Designing a small binder for V-type ATP synthase subunit F

The starting design is a helical minibinder modelled against subunit F of a bacterial V-type ATP synthase.

Target: MVEKIAVIGDKDSVLAFRSVGVEVFDATTASEAKALVRKLSQEQYAVVIIAENLAEQIPDVLEKVKTQSFPAIVPIPTTAESSGFGMKGIKNNVEKAIGIDIIFNKEDKQ

Starting binder: SRLYEFRETLRRVKKTASKRALKLVASILVTFYIREEIEETDDPDEIRAFIAAYQAIQDEILN

Modelled complex:
């Protein structure tokens, strides 16, 4: 069963996903996002999460990937905001929801 | 609607991903969709109803 998950977006917006086992790929332009989607669609990813603002700019590439069984393309309504507050909130909610109380739970308390 | 998109996305992910990956995707989507709903309304009862609706869908798909 394919298990790898990637996220494509502005690094400052998506970096926190790495702490929950998501591979982070930095892209801020449609050209960068397009190249990453093409590359990752040929690898063993179950899910590729992509910022909606990038996804809106590359509909042709995403439509081609949808003809494949995997990866599932999952757009998220994130922004290019670099605020650590927003990223920390996402990380906390994800960790609580999936029940990860691991050796790194000190970040949940901060 | 974001509720419909949420359900359909989780169904697609369930076909290809482990249960752990599915839970992770669900948590990510709920976080972002709830932030959108909060931006659209100040009514805390409406916000609680949206959260409950997302949780019900998550429970349906994961169980």

The binder's second helix makes most of the contact, lying across a largely hydrophobic surface that includes the target's I5, F17, V20, V47, V74, I76 and P77. Its first helix also reaches V47 and V74 and forms a salt bridge with the target's E52.

All structures and binding changes here are computed predictions, not observations. Each mutant is made from, and compared with, the best design so far, called the parent. Replacements always refer to the binder.

The binder's A21, in the second helix, rests against the target's I5. Is A21T a neutral change as far as predicted binding goes? Yes, about neutral, and the parent stays. Threonine keeps the I5 contact and hydrogen-bonds to the target's E3, as does the backbone of the binder's S18. New hydrogen bonds may gain little when they merely replace bonds to water.

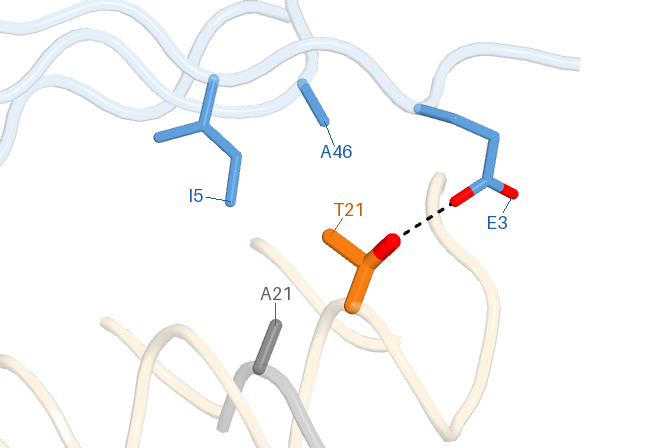
A21T, with the old side chain in gray, the new one in orange and the target's E3, I5 and A46 in blue. Only one of the repeated predictions is pictured each time, with dashes for its possible hydrogen bonds; a bond that most other predictions lack is treated as absent in the text.

Further along that helix, T31 contacts the target's I90, which R35 only grazes. Do T31D and R35M together improve predicted recognition of the target? No, it is essentially unaffected, and neither is kept. Neither new residue holds a steady contact, and the binder shifts, losing the contacts from its V25 to the target's V74 and its F32 to T78. Why these losses cost so little is unclear.

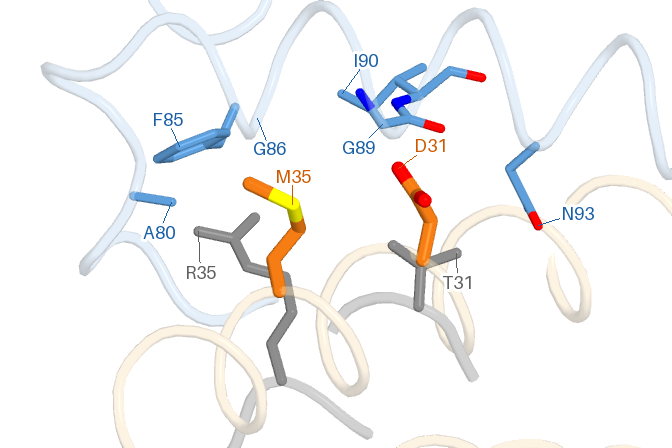
T31D and R35M near the target's F85, G86, I90 and N93.

In the first helix, R2 forms the salt bridge with the target's E52. Does R2W give the target a stronger predicted partner than the parent? No, a weaker one, which the model cannot place reliably. Tryptophan has no charge to pair with E52, and losing the arginine may also leave the binder's nearby E5 and E36 less shielded from that like charge.

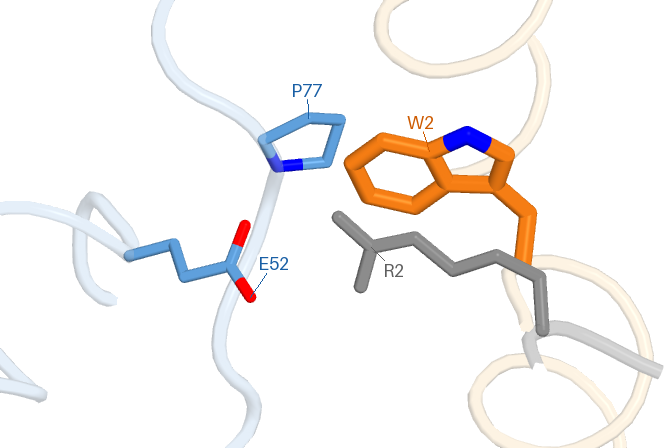
R2W beside the target's E52 and P77.

S27, in the second helix, lightly brushes the target's A97 and I98. If S27N is introduced, does predicted binding go down? No, it holds about steady, and the parent stays. Asparagine finds no lasting contact, while the binder shifts and its T31 meets the target's M87. Exchanging one small, loosely engaged polar residue for another apparently matters little.

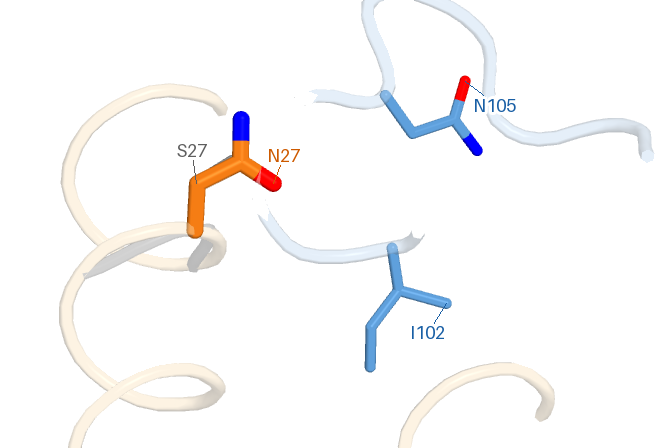
S27N near the target's I102 and N105, with the old binder laid onto the new pose.

F32 sits in the second helix against the target's F17, I76, P77 and T78. Briefly, what does F32W do to predicted binding? It impairs it severely, leaving no dependable placement. The larger indole ring probably cannot fit among those neighbors without pushing the helix away.

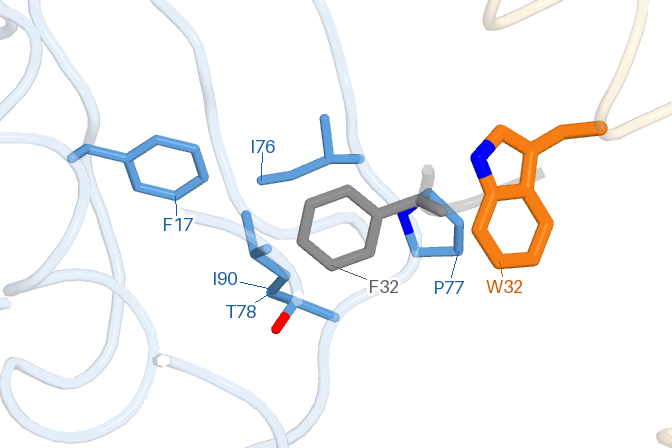
F32W among the target's F17, I76, P77 and T78, with the mutant laid onto the parent's pose.

The same helix carries L24, which touches the target's V20, as well as F32 with its contacts to F17 and the I76 to T78 stretch. Is predicted binding better after L24I and F32A, or not? Better, yes, and this mutant becomes the parent. I24 now meets the target's I5, and A32 retains only P77. The binder's I28 gains the target's I49, and its L29 gains I76. Less bulk at 32 may let the helix settle more closely, although this mutant cannot separate the two replacements.

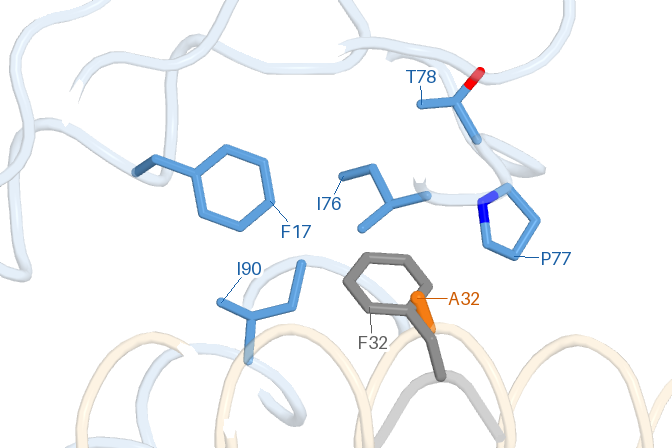
F32A beside the target's F17, I76, P77 and T78.

In the middle of the second helix, L29 lies against the target's V74 and I76, and Y33 against P77. Are L29A and Y33H together neutral for predicted binding? No, they are highly detrimental, and the binder's position becomes uncertain. Alanine gives up most of leucine's hydrophobic surface, and histidine offers proline a smaller, more polar ring. Either change, or both, could be responsible.

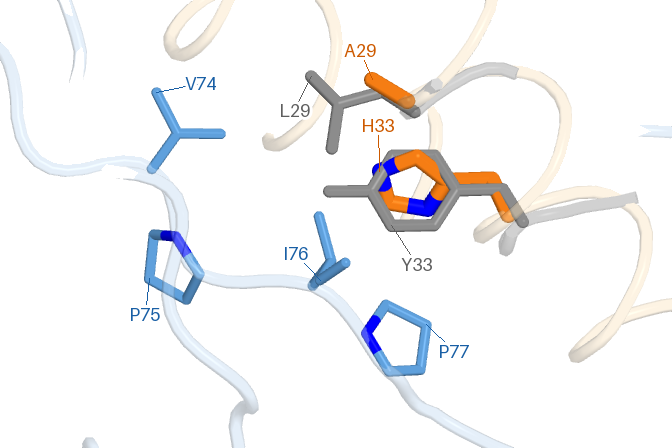
L29A and Y33H by the target's V74, I76 and P77, with the mutant laid onto the parent's pose.

On the first helix, V13 now just skims the target's V47, A72 and V74, while T16 contacts F70. Do V13I and T16M confer improved recognition in the model? No, recognition worsens greatly. I13 reaches V47, and M16 touches both F70 and A72, but the binder moves and its S27 loses a contact with the target's V94. The added bulk may disturb the overall fit, so more local contact need not help.

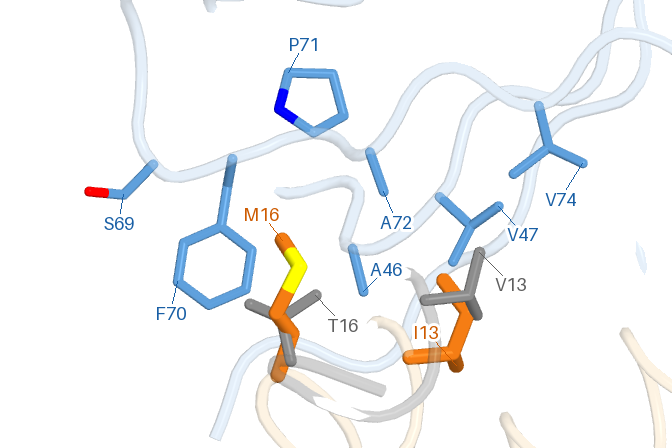
V13I and T16M near the target's V47, F70, A72 and V74.

R35, in the second helix, has only glancing contact with the target's T79, F85, G86 and I90. Does R35K make the binder a stronger predicted partner? No, a far weaker one, with no trustworthy pose. Lysine keeps the charge but lacks arginine's flat, hydrogen-bonding guanidinium group. Still, such light contacts do not explain the loss, and methionine was tolerated here alongside T31D in the starting design.

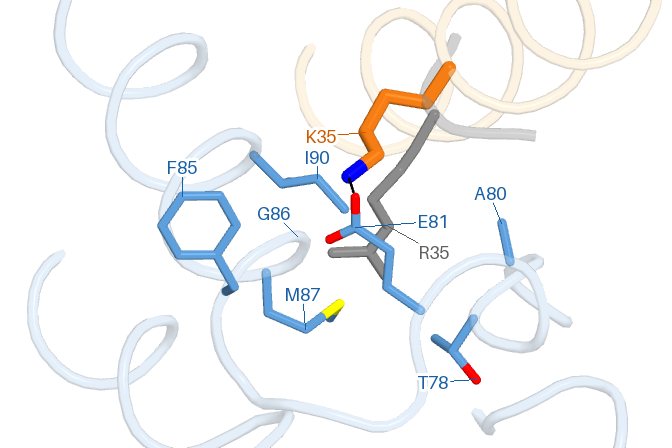
R35K near the target's F85, G86 and I90.

The parent's I24 rests on the target's I5. If I24L restores the original leucine, does predicted binding go down? Yes, it drops, so isoleucine stays. Leucine touches both I5 and V20, but the pose changes and the binder's S27 loses the target's V94. With A32 unchanged, this shows that the residue at 24 matters in itself, perhaps because isoleucine's branching near the backbone seats the helix better.

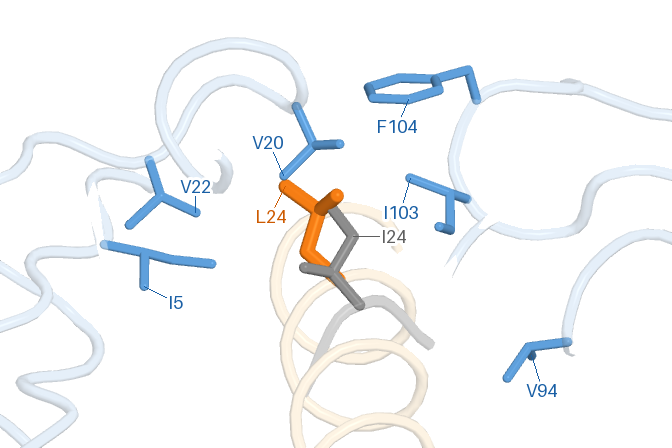
I24L among the target's I5, V20 and V22.

K15, in the first helix, has no lasting contact with the target. What does K15W mean for predicted binding? It impairs it heavily. Tryptophan makes no steady contact either, yet the binder shifts and its S27 again leaves the target's V94. The contacts offer no direct explanation, though a large aromatic group in place of a charge might affect the binder's own structure.

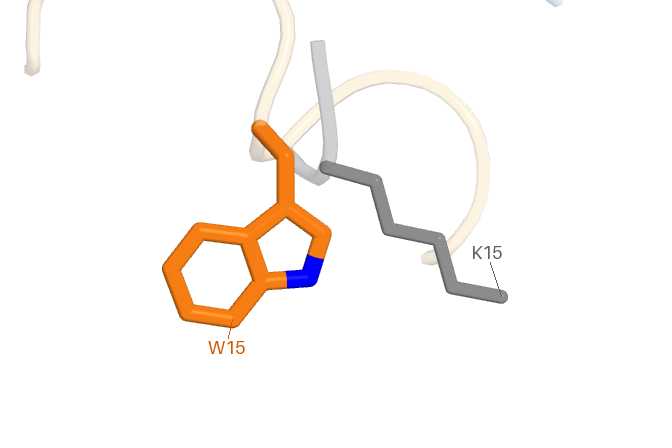
K15W, with the old binder laid onto the new pose and no target residue close enough to be drawn.

In the current parent, S27 hydrogen-bonds to the backbone of the target's N93 and lies against N93 and V94. Is predicted binding better after S27R, or not? Better, yes, and R27 is carried forward. The pose shifts, with arginine against the target's V20, the binder's I28 gaining V22 and its T31 gaining F17. Arginine's long stem can cover hydrophobic surface while its charge stays in water, a reach that serine and asparagine lack, and this may favor the new seating.

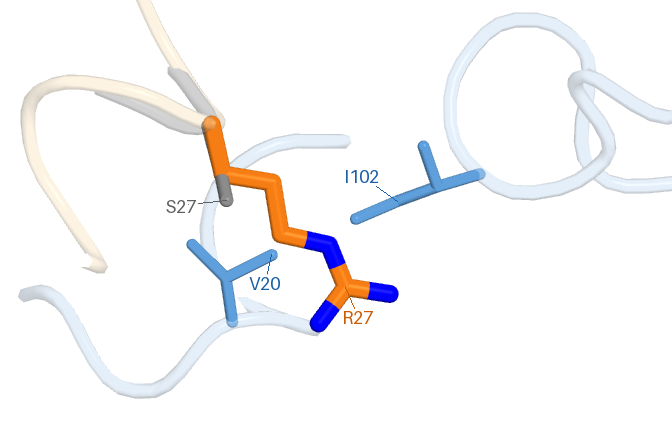
S27R near the target's V20 and I102, with the old binder laid onto the new pose.

T9, in the first helix, touches the target's V74. Is T9N neutral as far as predicted binding goes? Yes, roughly neutral, and T9 is retained. Asparagine keeps the V74 contact, and the binder's V13 settles against the target's V47. This position seems to accept either modest polar side chain.

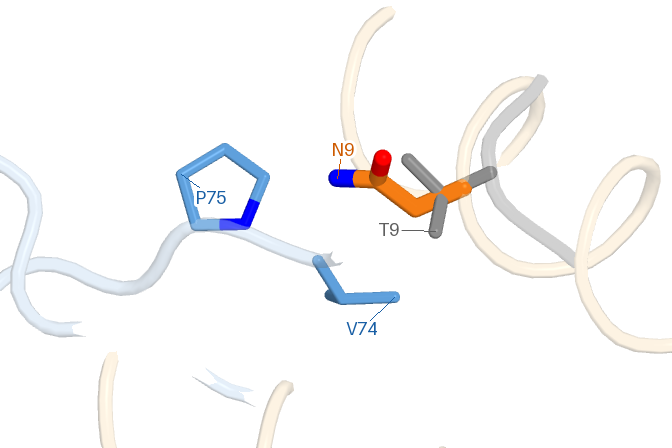
T9N beside the target's V74 and P75.

D42 lies in the loop after the second helix, without a steady hold on the target. Does D42S improve predicted recognition? No, it is about the same, and D42 stays. Serine makes no stable contact either, which fits the outcome. A salt bridge from the binder's R20 to the target's E3 disappears at little apparent cost.

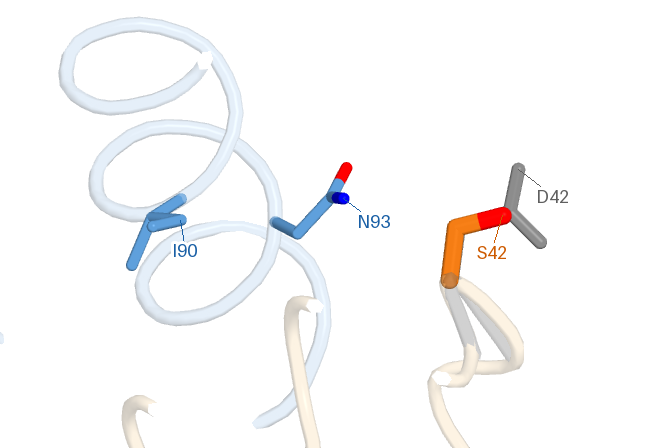
D42S near the target's I90 and N93.

A21 still rests against the target's I5, now in a parent carrying I24, R27 and A32. Does A21T give the target a stronger predicted partner here? Yes, a stronger one, and it becomes the parent. Threonine again hydrogen-bonds to the target's E3 and touches I5, suiting a spot where polar and hydrophobic groups meet. The binder's R20 loses its salt bridge to E3, while its I38 gains the target's I90. Because the local contacts match those of the earlier, neutral A21T mutant, the benefit probably depends on how the intervening replacements seat the helix.

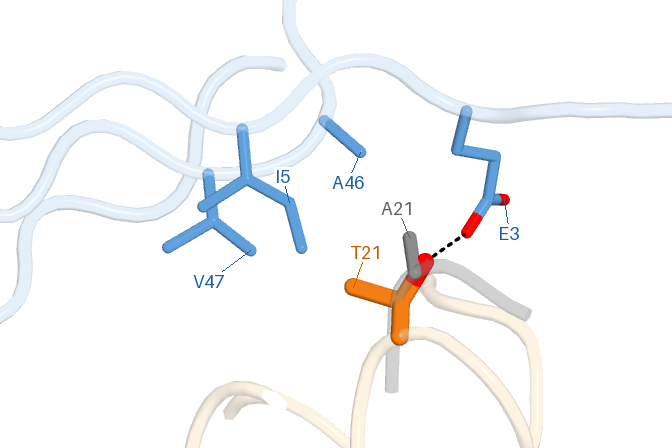
A21T beside the target's E3, I5, A46 and V47.

L29 remains against the target's V74 and I76. If L29T is introduced, does predicted binding go down? Yes, it drops, and leucine is kept. Threonine holds I76 but loses V74. Elsewhere, the binder's T31, R35 and I47 lose their contacts with the target's F17, S13 and V94, respectively. A shorter, more polar side chain probably fills this hydrophobic site poorly, consistent with the loss seen when L29A accompanied Y33H.

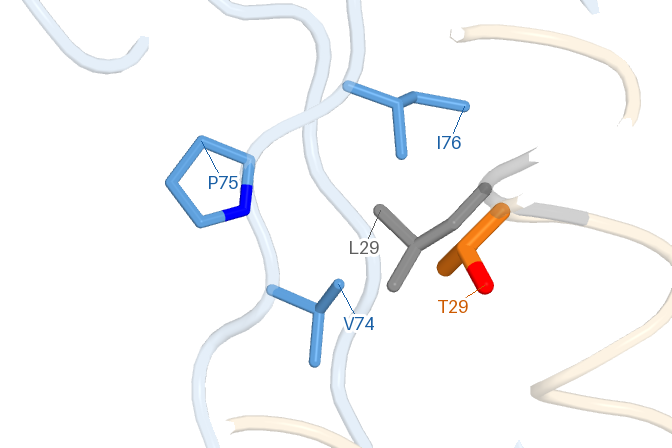
L29T against the target's V74, P75 and I76.

The best design overall carries A21T, L24I, S27R and F32A. It is predicted to bind far better than the start, with a confidently modelled interface.

Final binder: SRLYEFRETLRRVKKTASKRTLKIVARILVTAYIREEIEETDDPDEIRAFIAAYQAIQDEILN

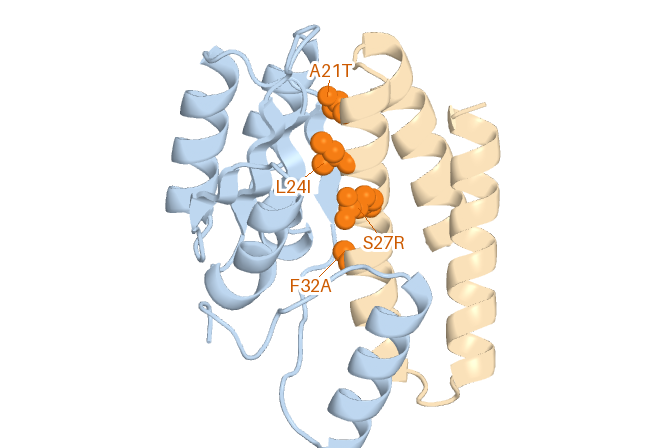
The final complex, with the target in pale blue, the binder in pale orange and the side chains that differ from the start as orange spheres.

The predictions favor a binder whose second helix fits closely along the target's hydrophobic surface. They favor isoleucine at 24 against the target's I5 and leucine at 29 against V74 and I76. Between these, the binder's V25 meets V47 and its I28 meets F17, V20, V22 and I49, though neither position was varied. The target's P77 is covered by a small residue at 32 and tyrosine at 33, with the caveat that alanine at 32 was never tested alone. The binder's I38, I47 and I51 extend the modelled interface to the target's I90, V94 and I98.

Among polar residues, the predictions favor arginine at 2 for the target's E52, a long arginine at 27, arginine over lysine at 35, and threonine at 21 for the target's E3 once the other replacements are present. Positions 9 and 42 tolerate the small polar replacements tried. The predictions disfavor tryptophan at 2, 15 or 32, enlarging 13 and 16 together, and shortening the side chain at 29. Overall fit appears to matter more than any added contact, and a replacement's value can depend on its parent.